The target is the BRCT domain of DNA ligase from Corynebacterium urealyticum.

Target sequence: IQADLLAGLSIVVTGTLEDFDRSSAKEAIESRGGKATGSVSKKTDYLVAGAKAGSKLTKAEELGIPVLDEAGFHKLLSEGPGKGDAEED

Starting nanobody, numbered sequentially: QWQLVESGGGLVQAGGSLRLSCTASGFSSDNRHEGWYRQTAGNEREWVAFILGGGNTFYADSVKGRFTISRDNAKNTVYLQMNSLKPEDTAVYYCATRLLYGDDRRFYWGQGTPVTVSS

Folding the sequences together gives this model.
């Protein structure tokens, strides 16, 4: 069910997106059971980086947080976090 | 089995250029973070540039305007064009990929290719 597609995930959105403003990005995340948060931490599951993403992008890379562009955000919203695609040892 | 094969490193004088290549095999999805990191002696690895599935590119401030990351999906190869090299760019450069989805968030690393920029 779409309402729990992102359950348990903490997602930060930074920069400017083409298809979302701040409110609609938050609504898209929360309507699917996710948590839209304002700061990047070790508990963050994804950073969504639009144009002019700044210090949060650097923080996410330092902490090893996956970074999505807007195409990746659309995929997350439609399909959820799924399974990893490479299964090597 | 997956592989990441790097090439293109070497010795170059300041102001010069190098092009690094990384060819990936054994990964079943194009939904990956693909990029370059570098490490100098006594320091942690730092990110340099990466490219995402949508084709968007991102760069560390220290390399913006000088380095360009690109991808050739037909060859499963990511390139780092390094122009206007400075001695502080001297490092071992690592190709890296990371799954963007699923439970396993680990990076997959190449062996590294040394780059030395002489003054």

All structures here are modeled, so read every binding outcome as a prediction rather than a measurement.

## Step 1: G102S

Problem: The binder's Gly102, in CDR3, makes backbone hydrogen bonds with target Pro81 and Gly82. What does G102S do to binding?

Solution: It weakens predicted binding, and no reliable pose emerges. The loop may need glycine's flexibility in this setting. The starting design remains the current lead.

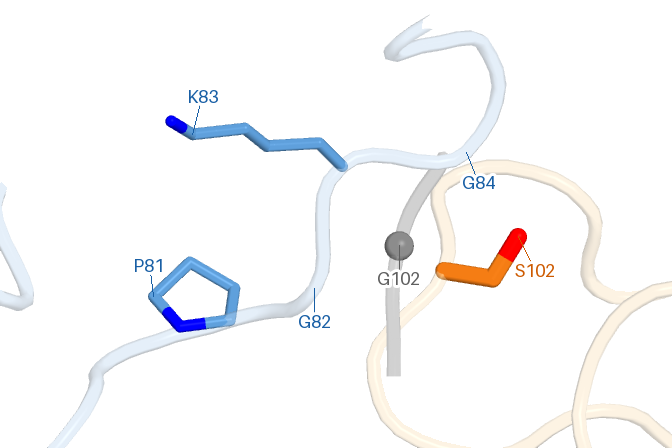
G102S beside target Pro81 through Gly84, with the old side chain gray, the new one orange and target residues blue. The close-ups each come from a single predicted structure, whose polar contacts are dashed; only those that persist from model to model count as bonds in the text.

## Step 2: H33N

Problem: His33, in CDR1, only grazes target Glu61. Should H33N go into the affinity-maturation round?

Solution: Optional; predicted binding seems unaffected. Asn33 hydrogen-bonds to the backbone of target Val67, but lost CDR2 packing may offset that. The mutation is set aside.

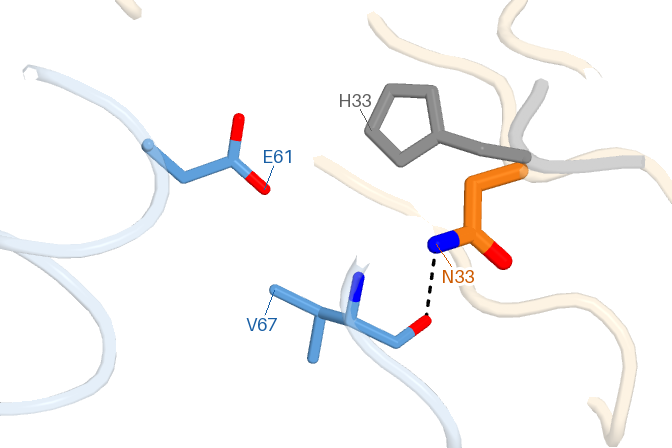
H33N with target Glu61 and Val67.

## Step 3: N31D

Problem: Asn31, in CDR1, brushes target Lys75 and Asp85. Does the N31D variant show enhanced affinity over the current lead?

Solution: No, predicted affinity is comparable, so the lead stays. Asp31 forms a salt bridge with Lys75, perhaps only repaying the cost of shedding water.

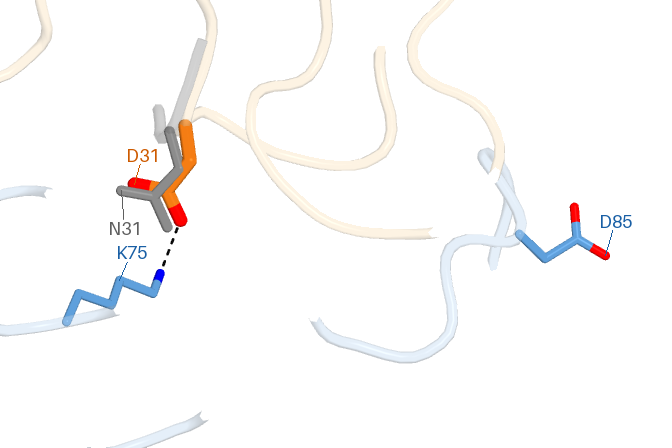
N31D with target Lys75 and Asp85.

## Step 4: N31D, H33N, G102S

Problem: The binder's Asn31 and His33 still skim the target, while Gly102 bonds to its backbone. What do N31D, H33N and G102S do together?

Solution: They greatly strengthen predicted binding, and this variant becomes the current lead. Asp31 pairs with target Lys75, Asn33 bonds to the backbone of target Val67, and Ser102 grazes target Pro81. None helps alone, so the mutations appear interdependent, in a way the contacts do not explain.

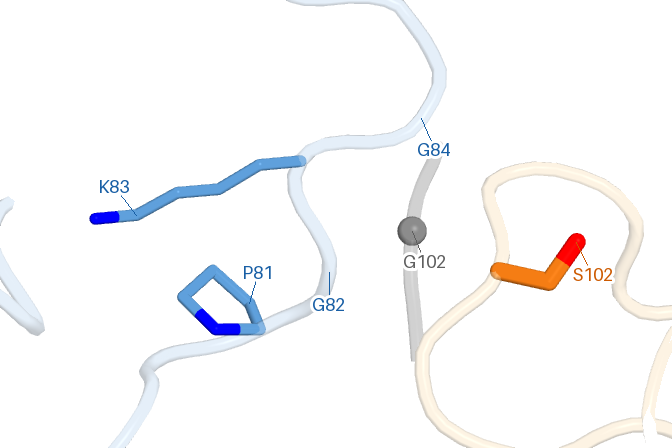
G102S in the triple variant, with target Pro81 through Gly84.

## Step 5: N33L

Problem: The binder's Asn33 hydrogen-bonds to the backbone of target Val67. Should N33L go into the maturation round?

Solution: No; it severely undermines predicted binding and leaves the pose uncertain. Leucine is similar in size but cannot make that bond, which probably matters here.

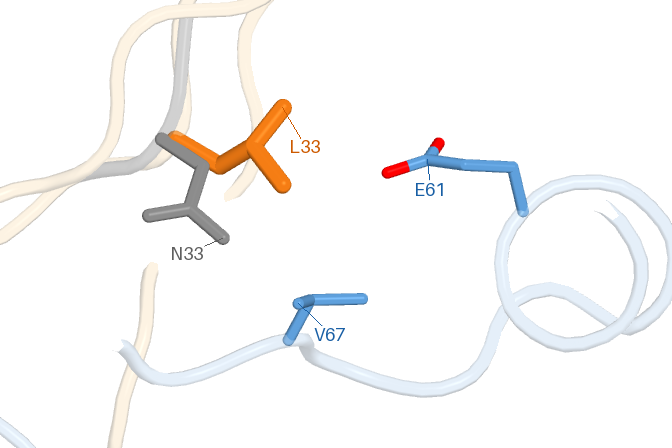
N33L overlaid on the earlier pose, with target Glu61 and Val67.

## Step 6: G55D

Problem: Gly55, in CDR2, bonds through its backbone to target Asp69. Does G55D enhance affinity?

Solution: No, modeled affinity is comparable, and glycine stays. Asp55 makes no lasting target contact, though new contacts from the binder's Asn33, Leu100 and Tyr101 may compensate.

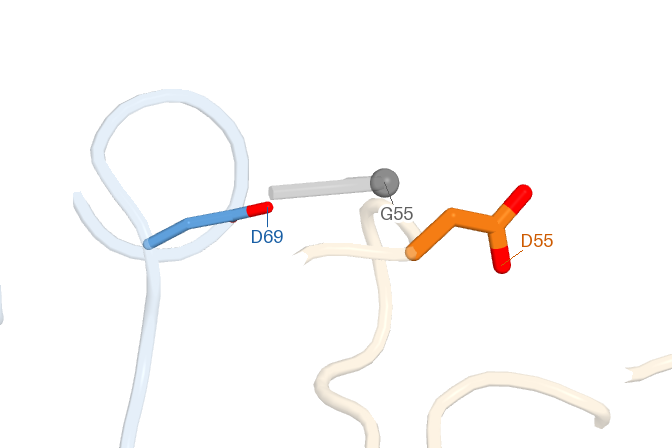
G55D with target Asp69.

## Step 7: S102L

Problem: The binder's Ser102 hardly reaches target Pro81. What does S102L do to binding?

Solution: It sharply weakens predicted binding. Leu102 only skims target Tyr46, Pro81 and Gly82, suggesting added bulk without useful packing.

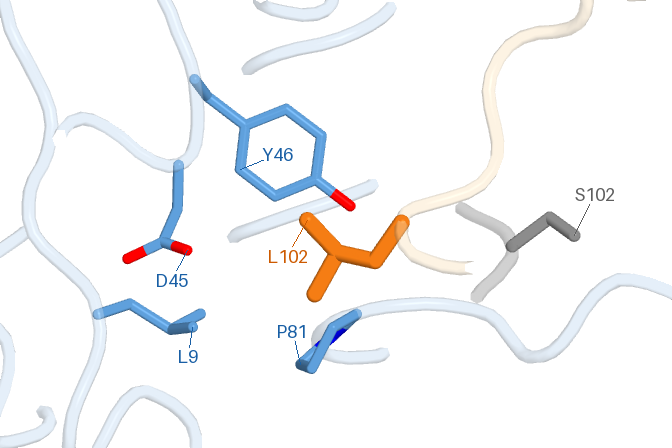
S102L with target Leu9, Asp45, Tyr46 and Pro81.

## Step 8: L52K, G54E, Y101I

Problem: In CDR2, Leu52 rests against target Val67 and Asp69, and Gly54's backbone bonds to that aspartate. CDR3's Tyr101 lies against target Leu68, Lys75 and Leu76 and bonds to the Gly72 backbone. Should L52K, G54E and Y101I go forward?

Solution: No; predicted binding falls steeply, with no dependable pose. Losing the aromatic ring or bringing glutamate near Asp69 could hurt, but no mutation can be singled out.

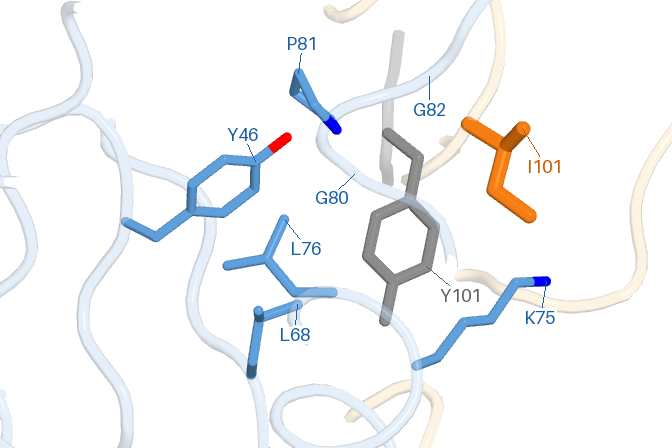
Y101I overlaid on the earlier pose, near target Tyr46, Leu68, Lys75 and Leu76.

## Step 9: S102R

Problem: The current lead still has Ser102, lightly touching target Pro81. Does the S102R variant show enhanced affinity?

Solution: No, predicted affinity is much diminished, although Arg102 contacts target Gly84 and bonds to its backbone. Taken with leucine, this suggests that large side chains disturb the loop's fit.

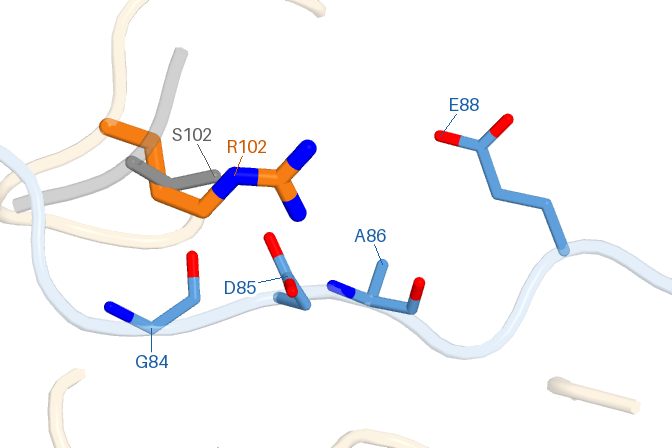
S102R with target Gly84, Asp85, Ala86 and Glu88.

## Step 10: D31I

Problem: The binder's Asp31 forms a salt bridge with target Lys75. What does D31I do to binding?

Solution: It greatly weakens predicted binding, and the binder cannot be placed reliably. Isoleucine removes the charge pair, and its branched shape may offer nothing in exchange.

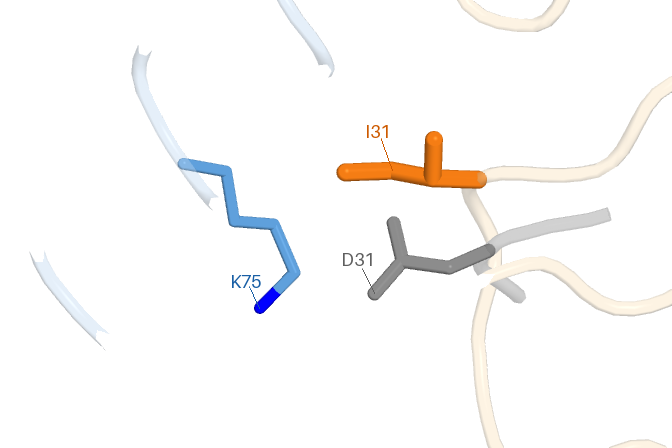
D31I with target Lys75.

## Step 11: N33Y, F50I, R105F

Problem: The binder's Asn33 bonds to target Val67, CDR2's Phe50 leans on target Glu61, and CDR3's Arg105 on target Pro66. Should N33Y, F50I and R105F go forward?

Solution: No; they seem to undermine modeled binding. Tyr33 hydrogen-bonds to Glu61, Ile50 still touches it, and Phe105 meets target Tyr46 and Pro66. Losing the Val67 bond may contribute, but the effects cannot be separated.

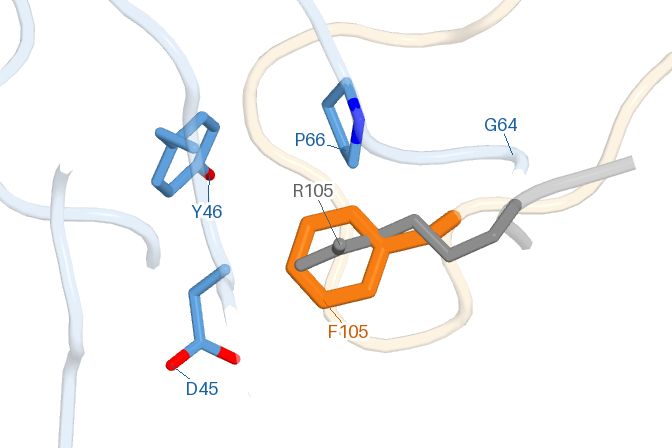
R105F with target Asp45, Tyr46, Gly64 and Pro66.

## Step 12: D31W

Problem: The binder's Asp31 remains paired with target Lys75. Does D31W enhance affinity over the current lead?

Solution: Yes, predicted affinity is enhanced, making this the current lead. Trp31 lies across target Ala71, Gly72 and Lys75. Its broad ring probably covers this helix as isoleucine cannot, making the salt bridge dispensable.

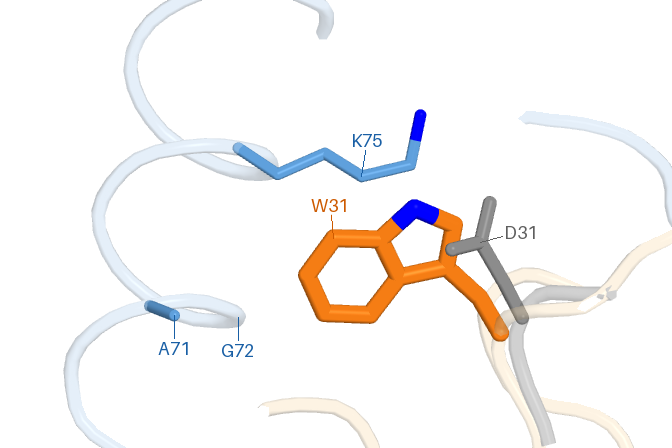
D31W with target Ala71, Gly72 and Lys75.

## Step 13: G53K, G54K, R98V

Problem: In CDR2, Gly53 grazes target Asp69 and Gly54's backbone bonds to it. CDR3's Arg98 forms a salt bridge with target Glu61 and touches target Gly64. What do G53K, G54K and R98V do to binding?

Solution: They drastically weaken predicted binding, leaving no trustworthy pose. Lysines may distort the glycine-rich turn, and valine cannot pair with Glu61; either could be responsible.

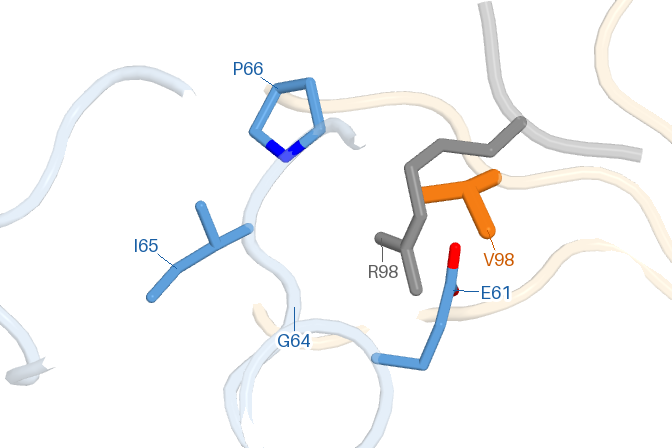
R98V overlaid on the earlier pose, with target Glu61, Gly64, Ile65 and Pro66.

## Step 14: F107R

Problem: Phe107, in CDR3, makes only glancing contact with target Glu61. Should F107R go into the maturation round?

Solution: Yes; it boosts predicted binding and joins the current lead. Arg107 forms a salt bridge with Glu61, whose carboxylate likely suits a positive charge better than a nonpolar ring.

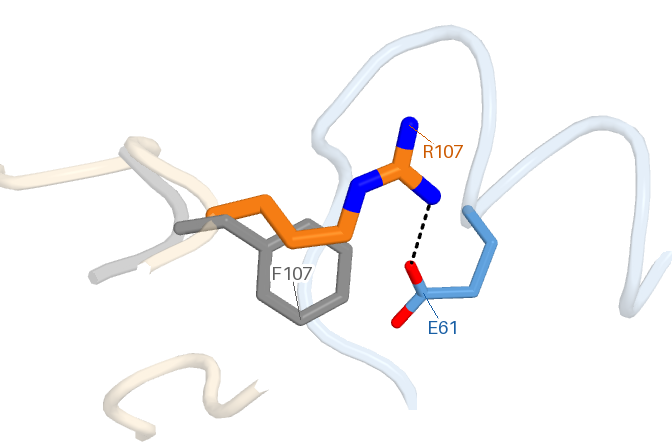
F107R with target Glu61.

## Step 15: W31N

Problem: The binder's Trp31 covers target Ala71, Gly72 and Lys75. Does the W31N variant show enhanced affinity?

Solution: No, computed affinity is comparable, and tryptophan stays. Asn31 merely brushes Lys75, while the binder's Phe27 and Ser28 shift their contacts to target Glu87. That rearrangement, or the presence of Arg107, may make the ring less important.

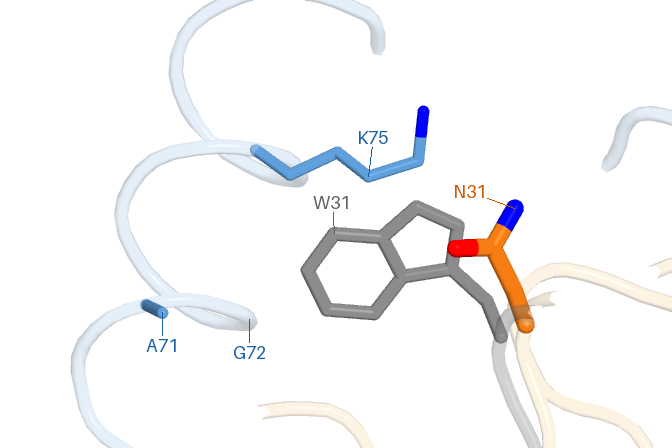
W31N with target Ala71, Gly72 and Lys75.

## Step 16: R98N, Y101D, S102T

Problem: The binder's Arg98 pairs with target Glu61, and its Ser102 bonds to target Gly84. Its Tyr101 nestles among target Tyr46, Leu68, Lys75 and Leu76 and bonds to nearby backbone. What do R98N, Y101D and S102T do to binding?

Solution: They greatly weaken predicted binding. Asn98 loses steady contact, Asp101 keeps only a backbone bond with target Lys83, and Thr102 scarcely touches the target. The lost salt bridge and aromatic packing are plausible causes, though neither is tested alone.

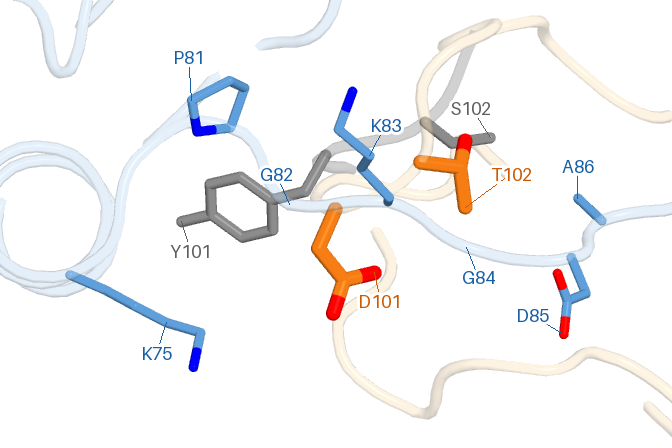
Y101D and S102T with target Lys75 and Pro81 through Ala86.

## What this target wants

The best design overall carries N31W, H33N, G102S and F107R, and is predicted to bind far better than the start.

Final sequence: QWQLVESGGGLVQAGGSLRLSCTASGFSSDWRNEGWYRQTAGNEREWVAFILGGGNTFYADSVKGRFTISRDNAKNTVYLQMNSLKPEDTAVYYCATRLLYSDDRRRYWGQGTPVTVSS

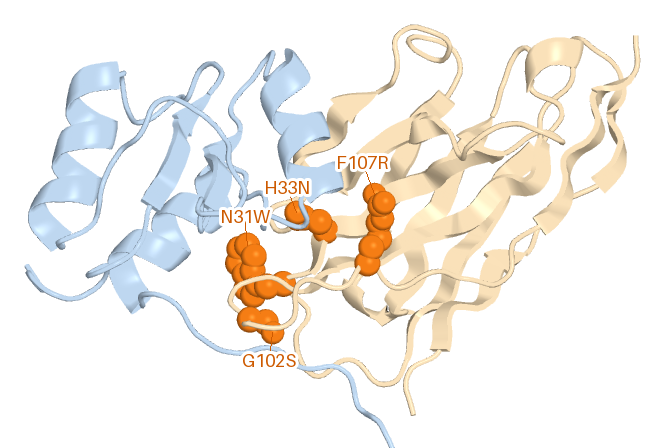
The final complex, with the target pale blue, the binder pale orange and side chains that differ from the start as orange spheres.

The predictions favor positive charge facing target Glu61, supplied by the binder's Arg107 alongside Arg98. They also favor a compact polar residue at binder position 33, where asparagine bonds to the backbone of target Val67. At position 31, tryptophan beats aspartate against the target helix, although asparagine does about as well as tryptophan in the final design.

The modeled interface also rests on the binder's aromatic Tyr101 against target Leu68, Lys75 and Leu76, its Leu52 and glycine-rich CDR2 turn beside target Asp69, and backbone bonds along the target's tail. Variants that change Leu52, Gly54, Arg98 or Tyr101 fare poorly, though these positions are only altered in groups.

The predictions disfavor isoleucine at 31, leucine at 33 and bulky residues at 102. Serine at 102 is part of a gain only when it arrives with the CDR1 mutations, so changes that disappoint alone can still merit testing together.